# Mutations in a minibinder against a Clp protease adaptor

The target is the ATP-dependent Clp protease adaptor protein from Planctomycetota.

Target sequence: MPSIGVSVTPELETDTETRLAPLFHVVLVDDQEHTYEYVVEMVSKVFRKSSEVSFRHAVEVDGTGRTILQTCALEVAELKRDQVKSYGGDWRLGSVTSMHAELERAE

Starting binder sequence: VSEEEEFLEDEDFFTILEALIKASNERKKERLIDALRVAFKIFASDSELYKLFLKKVLEYIEKNGGKMSEEDLEEIYDEVLEEAR

Co-folded model of the target and the binder:
């Protein structure tokens, strides 16, 4: 049953090509325990964004309560959410907890 | 070392901005000043961007009676980046 290397590759693309695989937003949720500097640092490192782009995300989450950091396939979105939740606290405020991220289906 | 110098400058900068900004409450004012401090830090490595951002922020604050929202800050920030390109 050679299903992994050879037969999976061709068949793996059949249904996803005809139905567009769902994408997920990795959404950062605002809180009172993390500074702008923390958000810029965390977003830059976890999502590989410039400081300039990361600052825009910090402003958006501060102003609206949330910001979409990345839109990607579920497995990648789950990895990124977990990376946010494990980044650590903000020593500047004495916070010991990471920020929260949620997944939201893009469509 | 750099934290001590940055903290001292931030205290003076923070005091000046706080006197100019008439936010609706202290928490919102604190978050806005924090955002401005970080934005100035991002621009600090490029004196042209720093000067332009400072000019636009001060002009906006004066023109709008000390009021500024996070959205206004983002708009000014984006204008500075566009003009520098």
């Amino acid at each position: 049953m050679p299903s992994i290397g050879v037969s999976v590759t061709p068949e793996l693309e059949t249904d996803t090509e005809t139905r567009l695989a769902p994408l997920f937003h990795v959404v950062l949720v605002d809180d009172q325990e993390h500074t702008y500097e923390y958000v810029v640092e965390m977003v830059s490192k976890v999502f590989r964004k410039s400081s300039e782009v990361s600052f825009r995300h910090a402003v958006e989450v501060d102003g609206t309560g949330r910001t979409i950091l990345q839109t990607c396939a579920l497995e990648v979105a789950e990895l990124k959410r977990d990376q946010v939740k494990s980044y650590g606290g903000d020593w500047r405020l004495g916070s010991v907890t990471s920020m929260h991220a949620e997944l939201e289906r893009a469509e | 070392v750099s934290e001590e110098e940055e903290f001292l400058e931030d205290e003076d900068f923070f005091t000046i901005l706080e006197a100019l900004i008439k936010a609706s409450n202290e928490r919102k004012k604190e978050r806005l000043i924090d955002a401005l401090r970080v934005a100035f830090k991002i621009f600090a490595s490029d004196s042209e961007l720093y000067k332009l951002f400072l000019k636009k922020v001060l002009e906006y604050i004066e023109k709008n009676g000390g009021k500024m929202s996070e959205e206004d800050l983002e708009e000014i920030y984006d204008e500075v980046l566009e003009e520098a390109r």

All structures and binding changes described here are computational predictions, not experimental observations.

1. The variant A35V, I42E, E71Y is predicted to weaken binding greatly relative to the starting design, which remains the reference. In that design, Ala35 on binder helix 3 touches target Tyr36, and Ile42 rests against target Ser51, Glu52 and Phe55. Glu71, on binder helix 5, has no steady partner. The variant cannot be placed reliably on the target. A carboxylate at position 42 would plausibly repel Glu52 and suit the Phe55 ring poorly, although the other mutations may contribute.

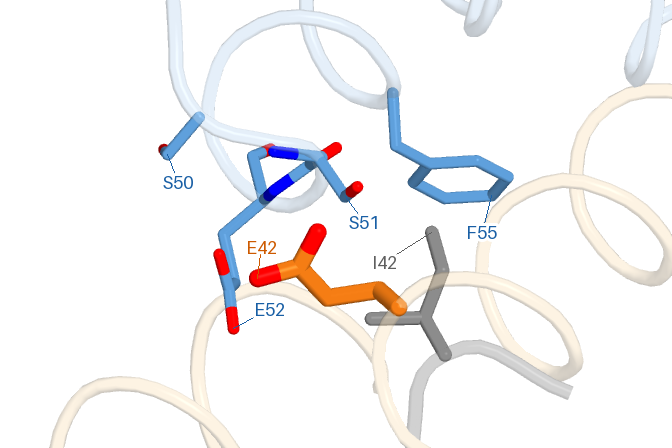
I42E, laid onto the reference pose, with the old side chain in gray, the new one in orange, and target Ser50, Ser51, Glu52 and Phe55 in blue. Throughout, dashed lines are the polar contacts of just the one model drawn; the discussion ignores those that don't recur across predictions.

2. I42V alone is expected to hurt binding and is not kept. Valine preserves the branched, nonpolar character of isoleucine but is one carbon smaller, and the model no longer settles on a binding geometry. This suggests that the binder needs the full reach of Ile42 to cover target Ser51, Glu52 and Phe55.

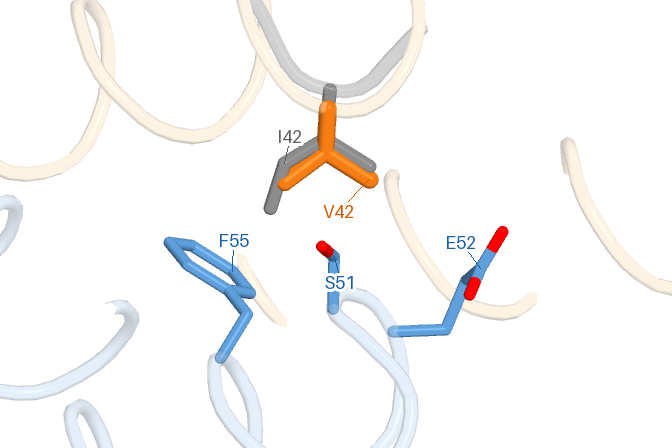
I42V beside target Ser51, Glu52 and Phe55.

3. For E74L with L81E, the predicted effect is positive, and the variant becomes the reference. Both sites lie on binder helix 5. Leu74 meets target Val59 as the glutamate did, and a hydrocarbon probably suits that nonpolar partner better. Glu81 stays against target Glu52, now a like charge, but adds a salt bridge to target Arg56. Binder Tyr77 loses its hydrogen bond to the Glu52 backbone. Either mutation could account for the gain.

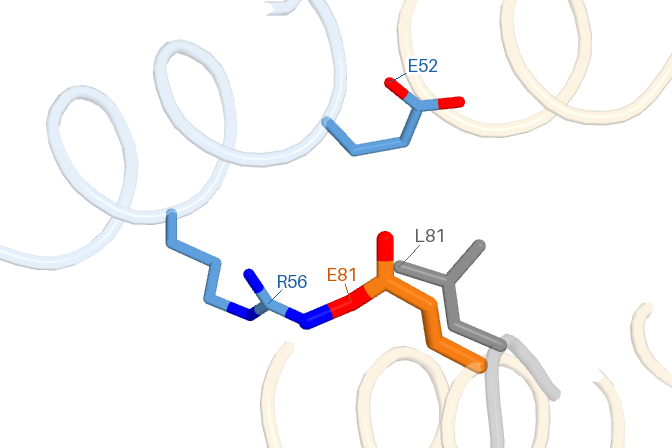
L81E with target Glu52 and Arg56.

4. Combining I42R and L74I is predicted to impair binding severely, so the reference stands. Binder Arg42 only grazes target Ser51, giving up the isoleucine's contacts with Glu52 and Phe55. Binder Ile74 reaches target Phe55 and Arg56 as well as Val59, and binder Arg31 gains a hydrogen bond to target Gln32. The likelier cause is therefore position 42, where a long, charged side chain replaces a compact nonpolar one.

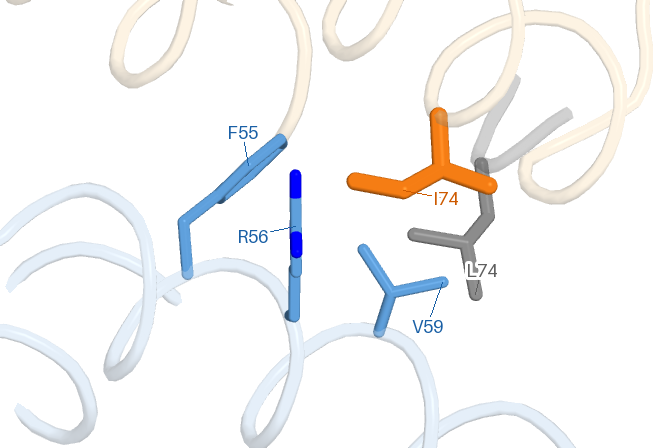
L74I with target Phe55, Arg56 and Val59.

5. E71F is predicted to strengthen binding and is carried forward. Where the glutamate on binder helix 5 makes no lasting contact, the phenylalanine lies against target Gly63 and Thr64. Neighboring binder Glu70 also settles against target Val59 and Gly63. Glycine leaves the backbone of a helix exposed, and a flat ring can cover such a shallow surface, which probably explains the benefit of this single mutation.

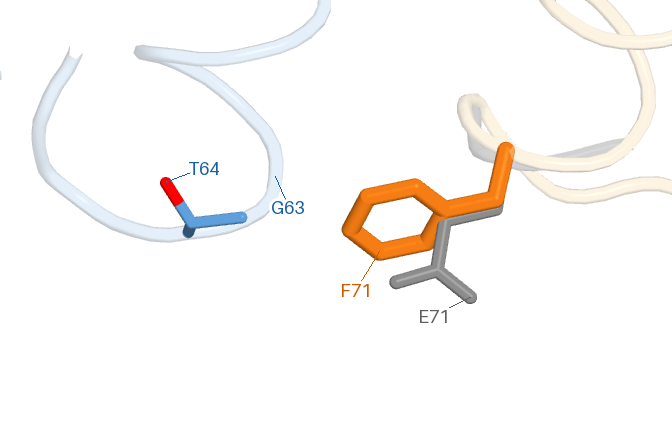
E71F beside target Gly63 and Thr64.

6. The pair A35K and R85K has a strongly negative predicted effect and is discarded. In the reference, binder Ala35 fits against the rings of target Tyr36 and Phe55, while Arg85, at the binder's C terminus, lies near the like charge of target Arg56. No dependable complex emerges for the variant. Since R85K preserves the charge, the more probable difficulty is fitting a long, charged lysine into the aromatic surroundings of a methyl group.

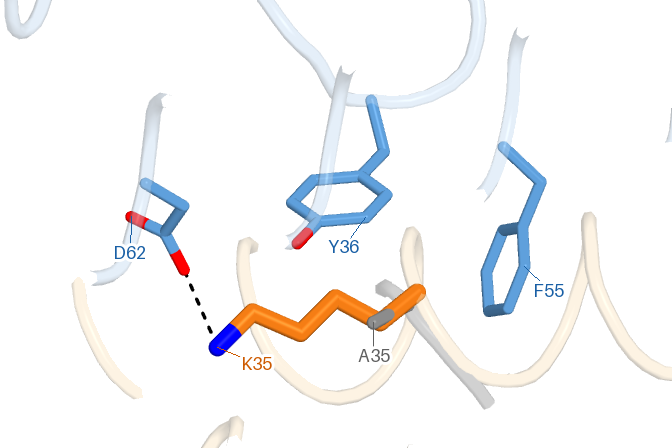
A35K with target Tyr36, Phe55 and Asp62.

7. With R31K and D78E, predicted binding is essentially unchanged, and the reference is retained. On binder helix 3, Lys31 trades the arginine's salt bridges to target Asp30 and Asp62 for a hydrogen bond to the backbone of target His34. On helix 5, Glu78 keeps the aspartate's salt bridge to target Arg56. Both sites appear to tolerate a substitution of the same charge, though opposing effects could be cancelling.

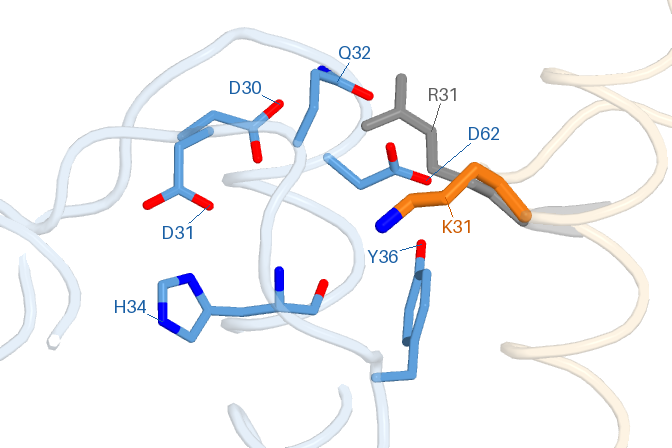
R31K among target Asp30, Gln32, His34, Tyr36 and Asp62.

8. D34N together with I42F is expected to hurt binding badly, and neither is adopted. Binder Asp34, on helix 3, lies against target Tyr36 and hydrogen bonds to its backbone, whereas Asn34 bonds to target Glu37. Binder Phe42 leaves the isoleucine's site for target Val40. The whole binder shifts, bringing its Leu8, Thr15 and Ile16 onto the target and breaking the salt bridge between its Lys41 and target Glu37. The ring may be too bulky for the original site, but the lost backbone bond could matter too.

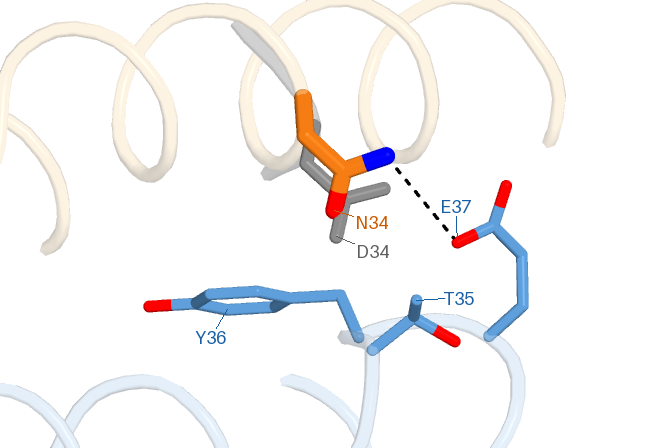
D34N with target Thr35, Tyr36 and Glu37.

9. R27Y and D34Q are predicted to improve binding, giving a new reference. On binder helix 3, Tyr27 leans on target Gln32, where the arginine had no regular partner. Binder Gln34 preserves the contact and backbone hydrogen bond with target Tyr36 and, being longer, also reaches Thr35. Binder Arg31 moves against Tyr36 and loses its salt bridge to target Asp30. Broader coverage of this target loop may explain the gain, which cannot be assigned to either mutation alone.

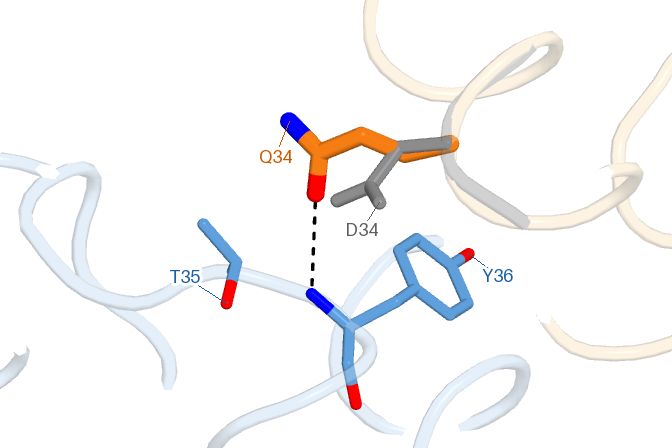
D34Q beside target Thr35 and Tyr36.

10. The variant I42N, Y77Q is predicted to weaken binding sharply and is set aside. Binder Asn42 retains only target Ser51. Binder Gln77 merely brushes target Phe55 and Arg56, whereas the tyrosine in the reference covers Glu52 and Phe55 and again bonds to the Glu52 backbone. Both mutations thus withdraw nonpolar surface from around Phe55, the probable source of the loss. New salt bridges from binder Lys28 and Arg31 to target Asp62 and Asp30, respectively, do not compensate.

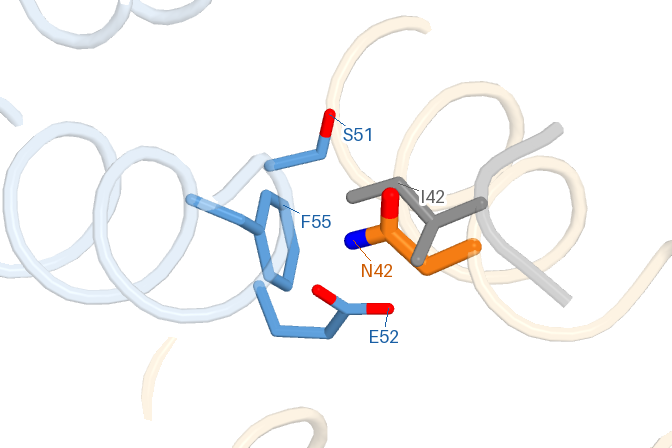
I42N with target Ser51, Glu52 and Phe55.

11. For Y27N with D78Q, the predicted effect is strongly negative, leaving the reference in place. The short binder Asn27 no longer reaches target Gln32, and neutral Gln78 gives up the salt bridge to target Arg56. The binder repositions, with its Ala35 leaving target Phe55 and its Ile16 moving in. The two original contacts, on different binder helices, may help hold the orientation, but their separate contributions are unresolved.

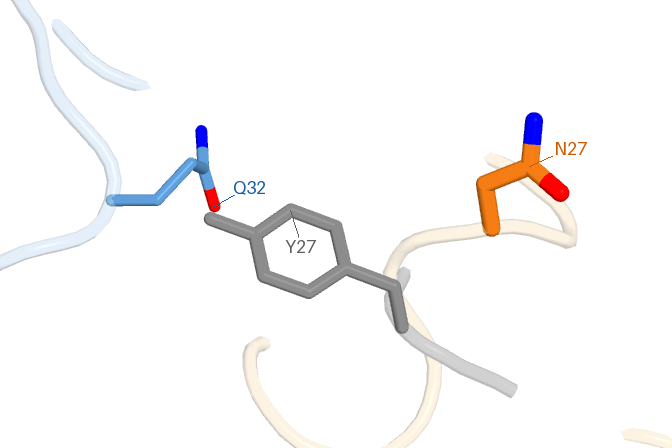
Y27N with target Gln32.

12. A23I, N25D and Y77F together are expected to help binding, and all three enter the reference. Positions 23 and 25 lie in a binder loop, without stable target contact before or after. Binder Phe77 stays against target Glu52 and Phe55 but lacks the hydroxyl that bonded to the backbone, so that bond seems dispensable. Binder Phe71 gains contact with target Val59, and Leu74 with Phe55. Closer nonpolar packing is a plausible explanation, although an indirect effect of the loop is also possible.

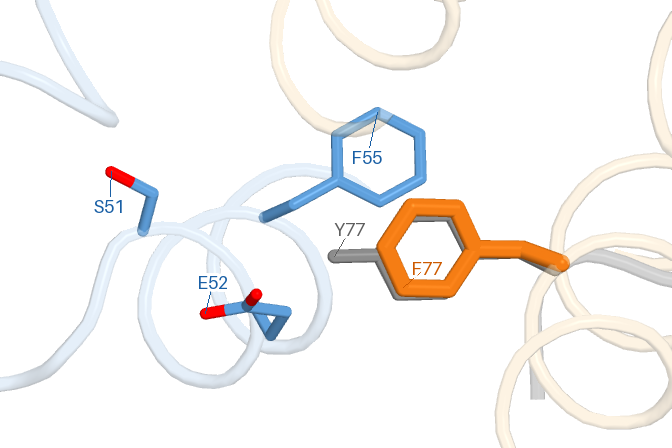
Y77F beside target Ser51, Glu52 and Phe55.

13. L36M with E70P makes no appreciable difference to predicted binding, and the pair is not carried forward. Position 36, on binder helix 3, engages the target in neither form. On helix 5, Glu70 touches target Val59 and Gly63 but sits near the like charge of Asp62, while Pro70 only skims the surface. Binder Phe71 gains target Glu60, and binder Leu73 loses target Phe55. Relief of repulsion may roughly balance the lost packing.

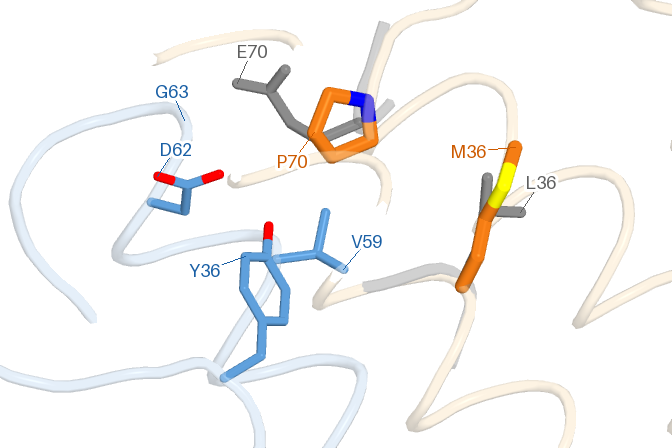
E70P and L36M, with target Tyr36, Val59, Asp62 and Gly63.

14. L73F and R85Q are predicted to impair binding greatly, and both are dropped. On binder helix 5, Phe73 keeps the leucine's contact with target Phe55 and adds Val59. However, binder Glu70 and Phe71 lose Val59, and binder Leu74 loses Phe55. Position 85 has no steady partner in either design, so the larger ring probably crowds its neighbors off a surface that they already cover well.

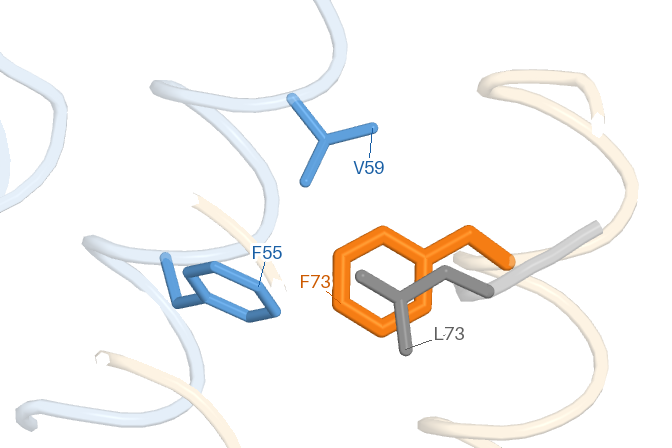
L73F with target Phe55 and Val59.

15. Q34K with F77V is expected to hurt binding severely, so the reference is unchanged. The variant has no trustworthy docked structure, leaving only the old contacts as a guide. Lysine may be unable to reproduce the hydrogen bond from binder Gln34 to the target Tyr36 backbone. Valine is probably too short to replace binder Phe77 against target Glu52 and Phe55. Either loss could be responsible.

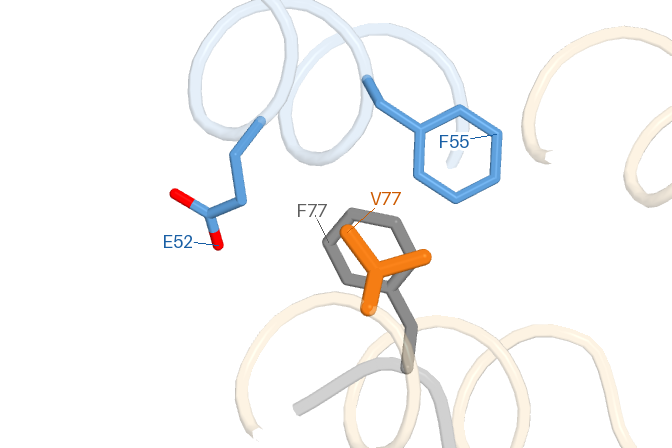
F77V beside target Glu52 and Phe55.

16. The predicted effect of D10N with D12K is neutral, and neither is kept. Position 10 lies in a binder loop and position 12 in helix 2, and neither contacts the target consistently before or after mutation. That presumably explains why removing two negative charges and adding a positive one matters so little.

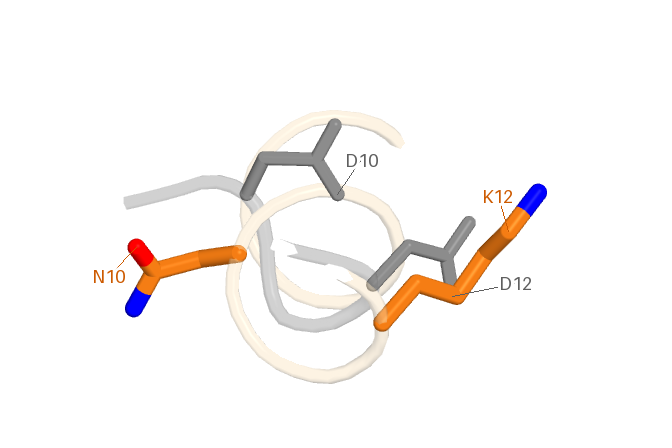
D10N and D12K, with no target residue near enough to be drawn.

The best design is variant 12, which is predicted to bind far better than the start. It carries A23I, N25D, R27Y, D34Q, E71F, E74L, Y77F and L81E.

Final binder sequence: VSEEEEFLEDEDFFTILEALIKISDEYKKERLIQALRVAFKIFASDSELYKLFLKKVLEYIEKNGGKMSEFDLLEIFDEVEEEAR

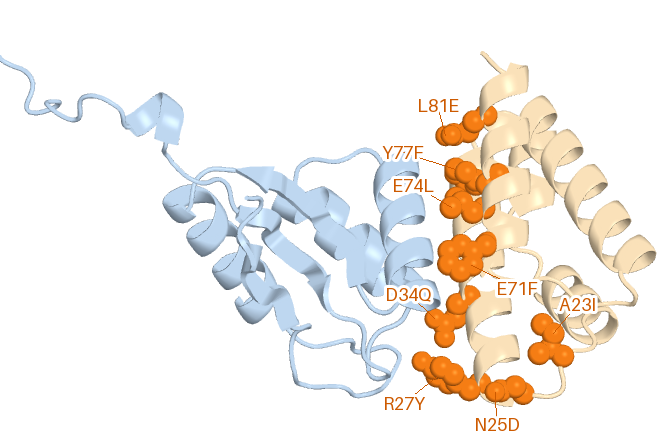
The final complex, with the target in pale blue, the binder in pale orange and the side chains that differ from the start as orange spheres.

The predictions favor a closely fitted nonpolar face, formed by binder helices 3 and 5, over target Tyr36, Phe55 and Val59. Binder Ala35, Val38, Ala39, Ile42, Leu73, Leu74 and Phe77 all meet Phe55, and size appears to matter as well as hydrophobicity. The favored pattern is a small residue at 35, isoleucine at 42, leucines at 73 and 74, and an aromatic ring at 77, with Phe71 extending the face over target Gly63 and Thr64. Only the preferences at 42 and 71 rest on single mutations.

Around this core, the predictions favor binder Tyr27 against target Gln32, Gln34 bonded to the target Tyr36 backbone, a basic residue at 31, and an acidic one at 78 paired with target Arg56. The changes to avoid are those found in variants with weaker predicted binding: charged or polar groups at 35 or 42, a smaller side chain at 42 or 77, a bulky ring at 42 or 73, and removal of the contacts at 27 and 78 together.